A tryptophan on a helix, next to a tyrosine and among several acidic side chains, marked this site on a DUF2293 domain-containing protein from Brucellaceae. The binder was an antibody Fv, numbered sequentially along each chain. All structures and outcomes here were computed by a prediction model, not measured, and real binding may differ.

Target: MAVSAKRRKDIAQALTLLAPRMPFYDAEQIREAASAPHMRALTAQNAVRLAALAYIRHIYTDYDKLRDEGLDKDSALYWINDQVIEILNQWSATKLMSDSDHSIIP

Starting design: VH: EVQLVESGGGLVQPDGSLRLSCAVSGYSILGLTSWNWIRQTPGKGLEWVASVNGIGSTYYNPSVKGRITISRDGSKNTFYLQMNSLRAEDTAVYYCAKVSDVRGSRGLDVWGQGTLVTVSS VL: DIQLTQSPSSLSASVGDRVTITCRASKSLLLFRYNLLNWYQQKPGRAPKLLIYAASSLQSGVPSRFSGSGSGTDFTLTISSLQPEDFATYYCQQSRKLPSTFGQGTKVEIK

The two are predicted to dock like this:
Amino acid sequence: MAVSAKRRKDIAQALTLLAPRMPFYDAEQIREAASAPHMRALTAQNAVRLAALAYIRHIYTDYDKLRDEGLDKDSALYWINDQVIEILNQWSATKLMSDSDHSIIP
Amino acid sequence: EVQLVESGGGLVQPDGSLRLSCAVSGYSILGLTSWNWIRQTPGKGLEWVASVNGIGSTYYNPSVKGRITISRDGSKNTFYLQMNSLRAEDTAVYYCAKVSDVRGSRGLDVWGQGTLVTVSS
Amino acid sequence: DIQLTQSPSSLSASVGDRVTITCRASKSLLLFRYNLLNWYQQKPGRAPKLLIYAASSLQSGVPSRFSGSGSGTDFTLTISSLQPEDFATYYCQQSRKLPSTFGQGTKVEIK
């Protein structure tokens, strides 16, 4: 099902606000992921946050390799934390960090 | 130089509550690493209690899950351990500690001096 | 959970002696080419101090008489020539899997 023009615009605005130095290619991938049907109930900002953190995990960290070696989800997430934060700093995306976060990385 | 200073320890009654604080200087708690509470007793030795990382994810030892909450305040560069329903076995020296940001280390490279929590019986 | 068993529980040695302490893990600590086993020194009334990380890497500022070895499940801390300031308790810790766990400790006493 196609995402509305308003929703697509809201997602693009949220991405620019939250991650102003994100490279264009990564931004295209994250906009597409945040527009997925299973994210329709989320605010645009939360959809972008979830999509960006999931994208970084799979593209820029060892998460998938760690899971393939048999590490459980929590241990893998714990191990890759420095890799995620490195990317967030490069993107000036520290606003994706939150004081109320439990299980924010799917 | 990175420094961690615990506070909030003391004597507390069974089923009581206590909040520990760890003030961090010389490094942002929103940085590349994670922040931990470790406790030590004569009988059980060193035990990892809880962790919070720079993106706010929290992790708990199953032995304390449901009674203990780790949290942080980036504006104060401080993280906390809220302990509820305290039991005699929670009597320990509580340390806060930073995980090294050296790739592959995952060692606890900076520790506070510890704060004693005593749960009277 | 991964259990760590240290041996011996305590030992007495003289200044200048070579001291070895072992740590055995109930499961392999190898992860993505790292052996995620750390060693700490703790003196009475003080917090632990990181000595060795990733089984064999010396932490900055730690004397070269300390070394670590081992892989998988069997690890050793060695003090090549014991000094008076090395009188302490030593702990191993695994950081491969949550919950992170510690060995029971090895107390090193000067004869």
């Amino acid at each position: 099902m196609a995402v509305s023009a308003k929703r697509r615009k809201d997602i693009a605005q949220a991405l620019t606000l939250l991650a102003p130095r994100m490279p264009f290619y990564d931004a295209e991938q994250i906009r597409e992921a945040a527009s997925a049907p299973h994210m329709r109930a989320l605010t645009a900002q939360n959809a972008v946050r979830l999509a960006a953190l999931a994208y970084i995990r799979h593209i820029y960290t060892d998460y998938d390799k760690l899971r393939d070696e048999g590490l459980d989800k929590d241990s893998a997430l714990y191990w890759i934390n420095d890799q995620v934060i490195e990317i967030l700093n490069q993107w000036s995306a520290t606003k994706l960090m939150s004081d109320s976060d439990h299980s924010i990385i799917p | 130089e990175v420094q961690l200073v615990e506070s909030g320890g003391g004597l507390v009654q069974p089923d009581g509550s206590l909040r520990l604080s760890c003030a961090v200087s010389g490094y942002s708690i929103l940085g590349l690493t994670s922040w931990n509470w470790i406790r030590q007793t004569p009988g059980k030795g060193l035990e990892w209690v809880a962790s919070v990382n720079g993106i706010g994810s929290t992790y708990y030892n199953p032995s304390v899950k449901g009674r203990i909450t780790i949290s942080r305040d980036g504006s104060k560069n401080t993280f906390y351990l809220q302990m509820n329903s305290l039991r005699a076995e929670d009597t320990a020296v509580y340390y806060c500690a930073k995980v090294s940001d050296v790739r592959g280390s995952r060692g606890l490279d900076v520790w506070g001096q510890g704060t004693l929590v005593t749960v009277s019986s | 959970d991964i259990q760590l068993t240290q041996s011996p529980s305590s030992l007495s040695a003289s200044v200048g002696d070579r001291v070895t302490i072992t740590c055995r893990a109930s499961k392999s600590l190898l992860l993505f080419r790292y052996n995620l086993l750390n060693w700490y020194q703790q003196k009475p009334g003080r917090a632990p101090k990181l000595l060795i990380y990733a089984a064999s890497s010396l932490q900055s500022g730690v004397p070269s008489r300390f070394s670590g070895s081992g892989s998988g499940t069997d690890f050793t801390l060695t003090i090549s020539s014991l000094q008076p300031e090395d009188f302490a308790t030593y702990y191993c810790q695994q950081s491969r899997k949550l919950p992170s766990t510690f060995g029971q400790g090895t107390k090193v006493e000067i004869k």

Binder residues are labelled heavy or light; all others belong to the target. At the start, the light chain and heavy CDR-H3 surrounded that tryptophan, W79, while heavy CDR-H1 and CDR-H2 met Y78 and N81.

The first trial was heavy S34I, replacing a CDR-H1 serine that hydrogen-bonded to Y78. Predicted binding improved, and this became the running best. Isoleucine lay against Y78 and N81, and the heavy L32 backbone gained a hydrogen bond to N81. Covering the tyrosine ring was probably worth more than the serine's bond.

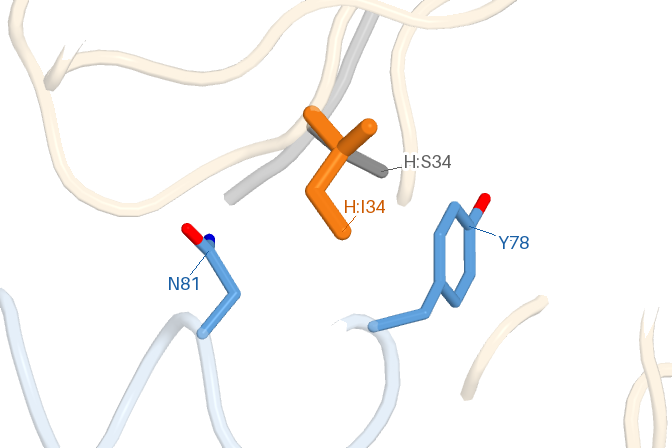
Heavy S34I beside target Y78 and N81, with the old side chain gray, the new one orange and target residues blue. In every panel, a dashed line is a polar contact in that particular model; the description keeps to bonds found in a majority of the models.

Heavy R106H changed a CDR-H3 arginine that touched W79, hydrogen-bonded to its backbone and formed a salt bridge with D82. Computed binding was essentially unchanged, and the edit was not kept. Histidine retained only the W79 contact, suggesting that the polar links added little.

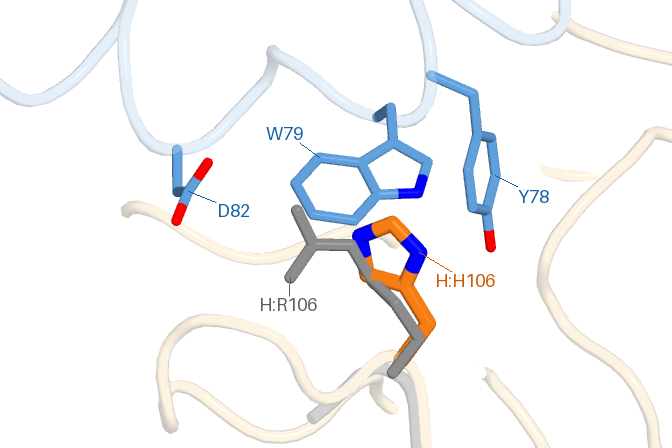
Heavy R106H with target Y78, W79 and D82.

In CDR-H2, heavy S57V replaced a serine that grazed I104. The calculation showed no clear preference, so serine stayed. Valine reached I105, but this contact near the target's chain end apparently counted for little.

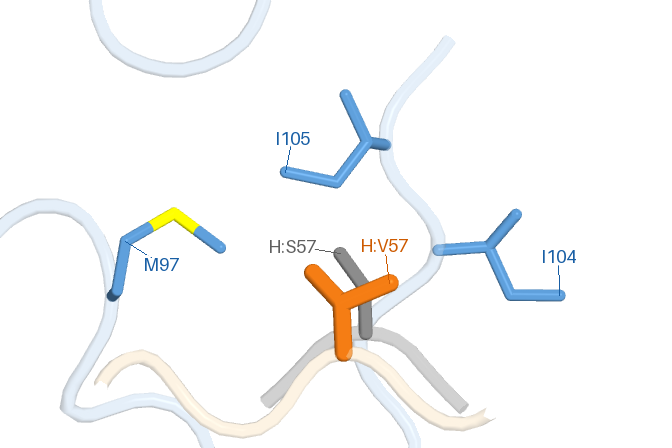
Heavy S57V with target M97, I104 and I105.

Heavy L30S shortened a CDR-H1 leucine that just brushed M97. Predicted binding held level, and leucine remained. Serine made no lasting contact, so the leucine had probably contributed little.

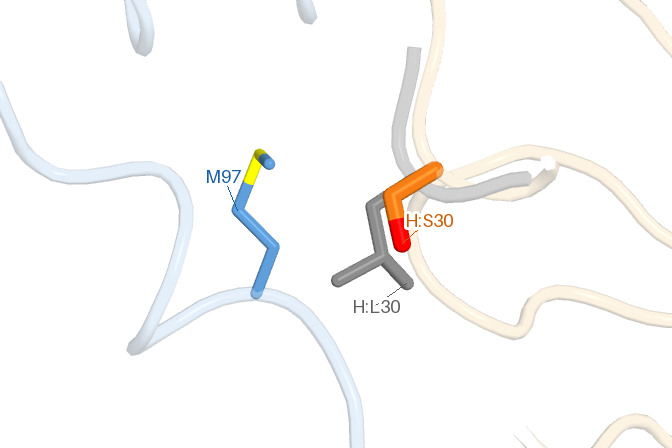
Heavy L30S near target M97.

Light R96D reversed the charge of a CDR-L3 residue in faint contact with L71 and S75. The modelled interaction became much weaker, and the edit was dropped. Aspartate made the same faint contacts, but the heavy chain lost links to L77, N81 and D82. Repulsion from the acidic surface around E69 and D72 may have disturbed the fit.

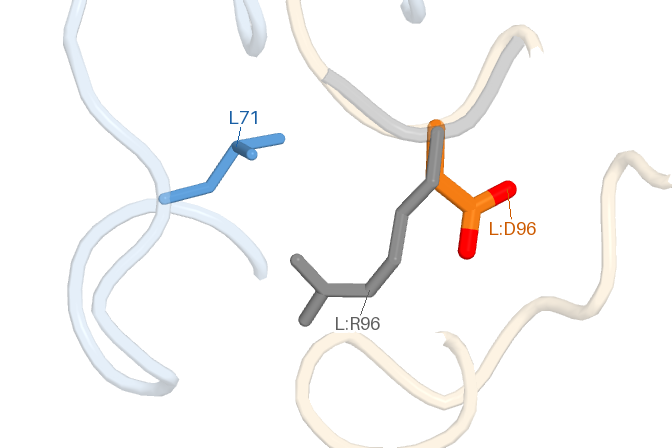
Light R96D near target L71.

Heavy N53Q lengthened a CDR-H2 asparagine that rested against N81 and hydrogen-bonded to it. The calculation strongly disfavored it, and asparagine stayed. Glutamine kept those interactions and added a hydrogen bond to the L77 backbone, so the contacts did not explain the loss. The longer side chain may have been cramped.

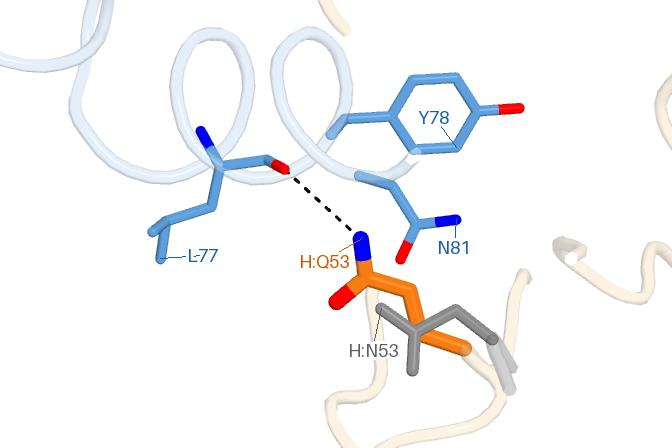
Heavy N53Q with target L77, Y78 and N81.

The next trial combined heavy L32K + I55L + Y59F + R106H. Heavy L32 had touched I85 and E86, heavy I55 had met M97 and I104, heavy Y59 had covered D74, L77 and Y78, and heavy R106 had engaged W79 and D82. Computed binding went up, and the whole set entered the running best.

Lysine added a salt bridge with E86, leucine settled among V84, I85 and M97, phenylalanine kept the tyrosine's partners, and histidine met Y78 and W79. Heavy R103 also gained contacts with W79 and D82. Charge pairing and a better hydrophobic fit were both plausible causes, but no single edit could be credited.

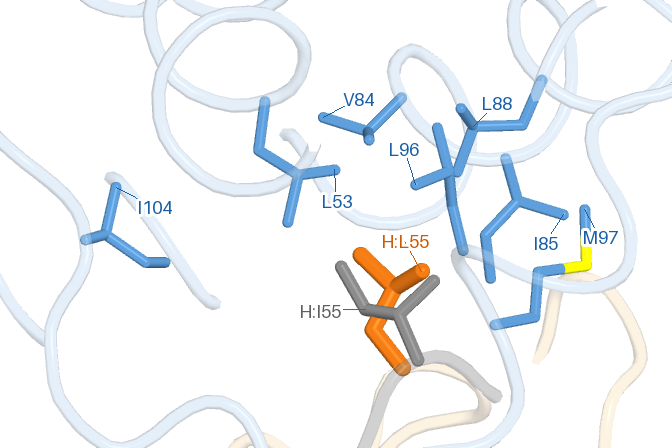
Heavy I55L with target L53, V84, I85, L88, L96, M97 and I104.

Heavy T33A + F59Y and light L31I + L98F came together. Heavy T33 had bonded to N81 through its backbone, heavy F59 had covered D74, L77 and Y78, light L31 had touched L66 and W79, and light L98 had met D74, S75 and Y78. Predicted binding was reduced, and none was kept. Isoleucine added L71 and phenylalanine held the leucine's contacts, but alanine lost the N81 bond and tyrosine lost L77. The light K97 salt bridge with D72 also disappeared. The cause could not be isolated.

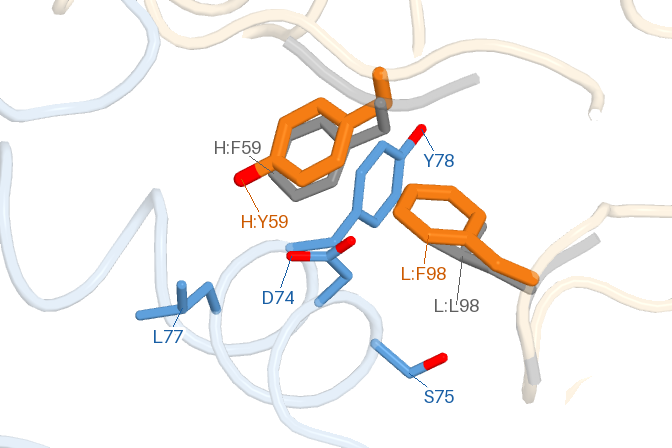
Light L98F and heavy F59Y with target D74, S75, L77 and Y78.

Light K97N, alone, replaced the CDR-L3 lysine paired with D72. The modelled interaction was about as strong as before, and lysine stayed. Asparagine only skimmed L71 and S75, while light L31 picked up E69 and L71. The salt bridge seemed dispensable, or else these contacts made up for it.

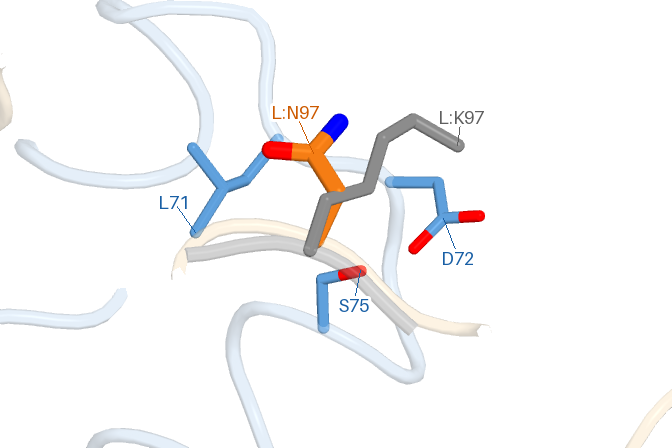
Light K97N with target L71, D72 and S75.

Heavy L30F returned to the leucine at the fringe of M97. This design was expected to be a stronger binder and became the running best. The ring lay against M97 and S98, although light L36 lost its hold on W79. Since serine here had changed little, the gain probably came from reaching a surface that smaller side chains missed.

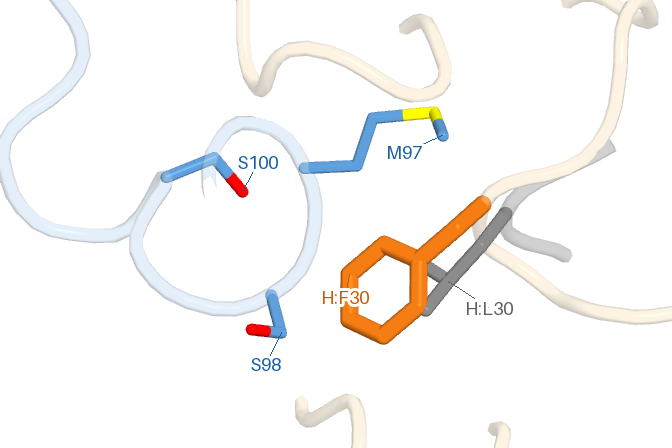
Heavy L30F with target M97, S98 and S100.

Next came heavy F59M + R103Y with light L31G + R96E. Heavy R103 had formed salt bridges with D62 and D82 and hydrogen bonds to Q83 and the W79 backbone. Heavy F59 had covered D74, L77 and Y78, light L31 had met L66 and W79, and light R96 had grazed E69, L71 and S75. Computed binding fell sharply, and the set was discarded. Tyrosine touched D82 and Q83 without the polar bonds, methionine lost D74, glycine made no stable contact, and glutamate met W79. Lost charge pairing, lost hydrophobic cover and another acid at light 96 could each have contributed.

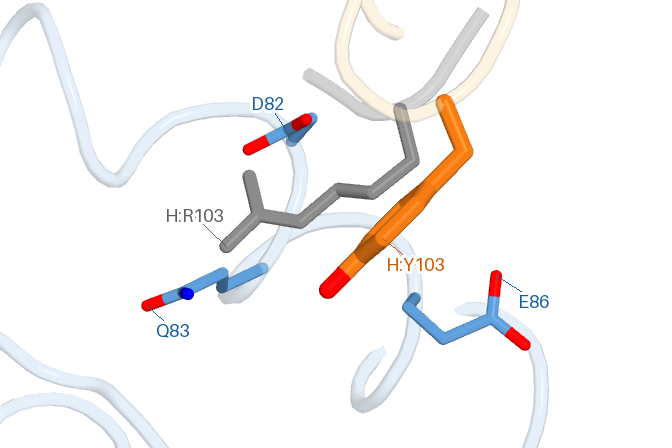
Heavy R103Y with target D82, Q83 and E86, the old binder overlaid on the new pose.

Heavy N53S was tried with light F32L + Y34M + R96W. Heavy N53 had bonded to N81, light F32 had spanned D62, K65, L66, E69 and W79, light Y34 had touched W79, and light R96 had lain loosely near L71. Predicted binding barely moved, and the running best stood. Serine kept the N81 bond, leucine and methionine both met W79, and tryptophan rested on L71. Unless the effects cancelled, light 32 and 34 did not need rings, nor light 96 a positive charge.

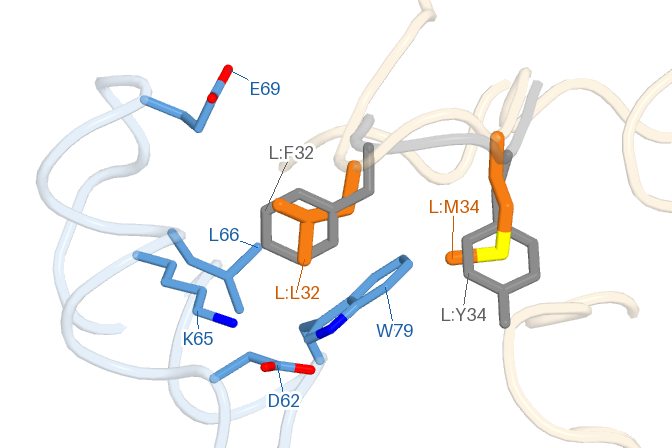
Light F32L and Y34M with target D62, K65, L66, E69 and W79.

Heavy S51M + G54L and light F32Y + L36F each added bulk. Heavy S51 had been marginally in touch with Y78, heavy G54 with N81, I85 and M97, and light L36 with W79, while light F32 had covered the patch around L66. The calculation heavily disfavored the set, which was dropped. The complex could not be modelled reliably, leaving no contacts to interpret. Crowding, or a loop distorted by losing glycine, was only a guess.

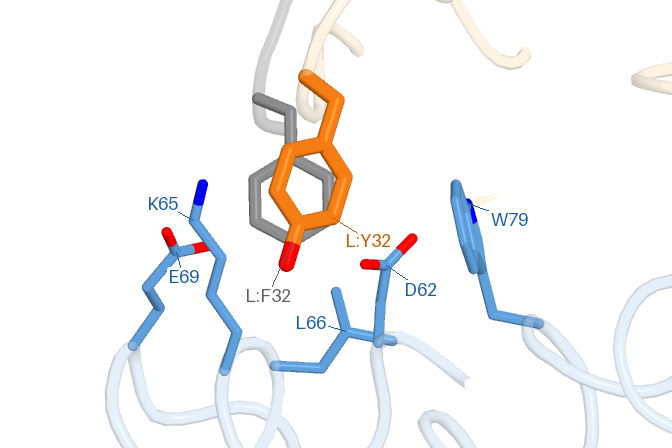
Light F32Y with target D62, K65, L66, E69 and W79.

Heavy G31S gave a side chain to a CDR-H1 glycine that skimmed I85. Computed binding stayed much the same, and glycine was retained. Serine also only skimmed I85, probably too far away to matter.

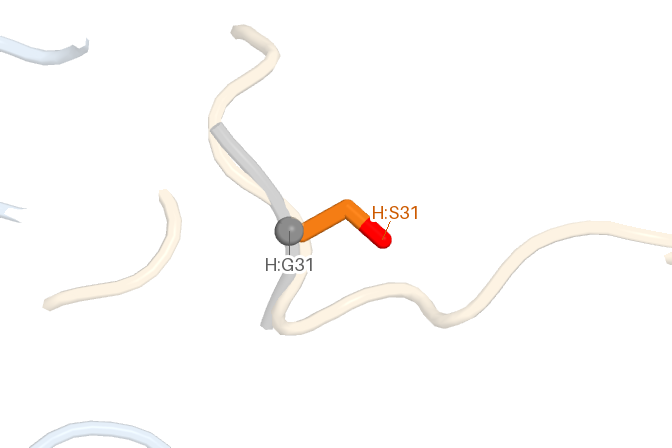
Heavy G31S, with no target residue close enough to be drawn.

Heavy G56Q altered a CDR-H2 glycine at the edge of S100. The modelled interaction was no stronger or weaker, and the edit was left out. Glutamine hydrogen-bonded to the S98 and S100 backbones, perhaps gaining no more than it gave up in bonds to water.

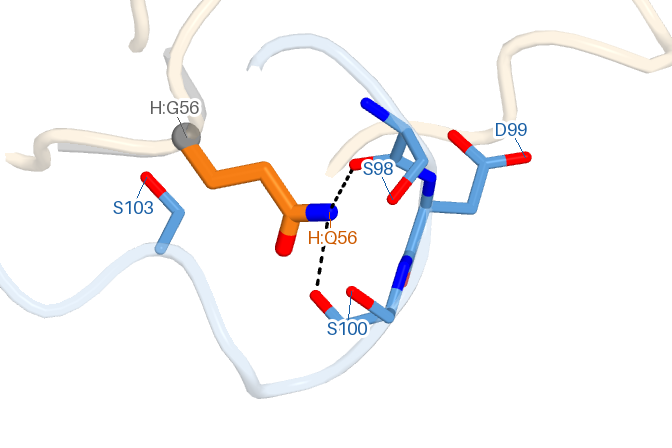
Heavy G56Q with target S98, D99, S100 and S103.

Heavy I34M + G56T + R103Y were joined by light K97T. Heavy I34 had touched Y78 and N81, heavy G56 had bordered S100, heavy R103 had paired with D62 and D82, and light K97 with D72. Predicted binding went down, and none was adopted. Methionine kept the isoleucine's partners, and both threonines made only glancing contacts. Tyrosine hydrogen-bonded to D62 and Q83 but could not form salt bridges. Since other edits at heavy 56 and light 97 had been neutral, the arginine's loss was a likely, though unproven, cause.

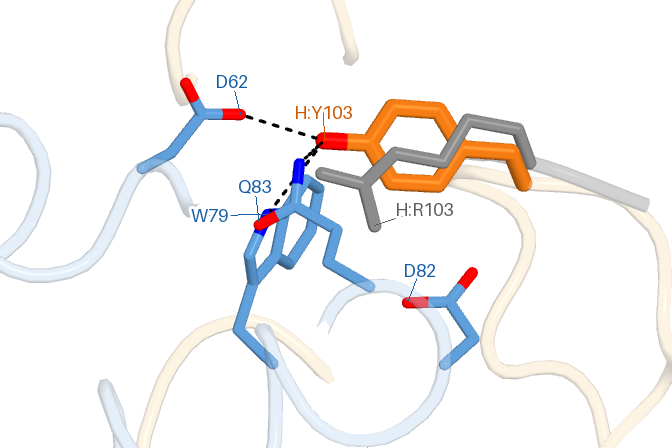
Heavy R103Y with target D62, W79, D82 and Q83.

Heavy K32F + T33G + S57Y were combined with light L36F. The heavy K32 and T33 backbones had bonded to N81, with the lysine also touching D82 and I85. Heavy S57 had lacked a stable partner, and light L36 had brushed W79. The result was expected to be a weaker binder and was not kept. The new rings found contacts, including I85, L77 and W79, and glycine bonded to N81 and D82. However, the heavy 32 bond to N81 vanished, heavy R103 lost D82, and heavy D101 came close to that like-charged residue. Poorer charge matching may have outweighed the added contact.

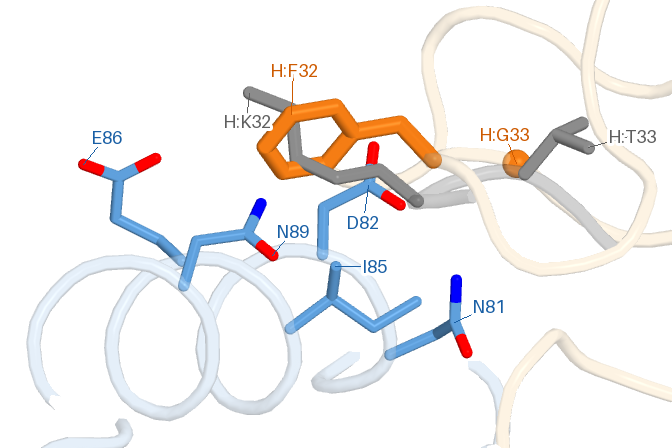
Heavy K32F and T33G with target N81, D82, I85, E86 and N89.

The overall best design carried heavy L30F + L32K + S34I + I55L + Y59F + R106H and the original light chain. Its predicted binding was far better than at the start, with a confidently modelled interface.

Final design: VH: EVQLVESGGGLVQPDGSLRLSCAVSGYSIFGKTIWNWIRQTPGKGLEWVASVNGLGSTFYNPSVKGRITISRDGSKNTFYLQMNSLRAEDTAVYYCAKVSDVRGSHGLDVWGQGTLVTVSS VL: DIQLTQSPSSLSASVGDRVTITCRASKSLLLFRYNLLNWYQQKPGRAPKLLIYAASSLQSGVPSRFSGSGSGTDFTLTISSLQPEDFATYYCQQSRKLPSTFGQGTKVEIK

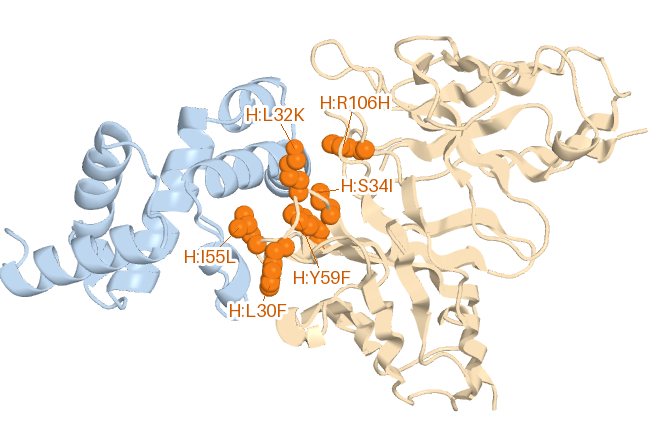
The final complex, with the target pale blue, the binder pale orange and side chains that differ from the start as orange spheres.

Overall, the predictions favored hydrophobic cover for Y78 and W79: heavy I34, heavy F59 and light L98 around the tyrosine, and heavy H106 with light L31, F32 and Y34 around the tryptophan. N81 suited backbone hydrogen bonds from heavy 32 and 33 and a short polar side chain at heavy 53. The acidic D62 and D82 appeared to want arginine at heavy 103, though it was never changed alone. At the edge, heavy F30 against M97 and S98 was favored, with heavy L55 near L53 and V84.

The predictions argued against an acid at light 96, glutamine at heavy 53 and, less certainly, several bulky replacements at once. Extra contacts from heavy 56 or 57 alone brought no computed gain, and the salt bridge to D72 appeared optional.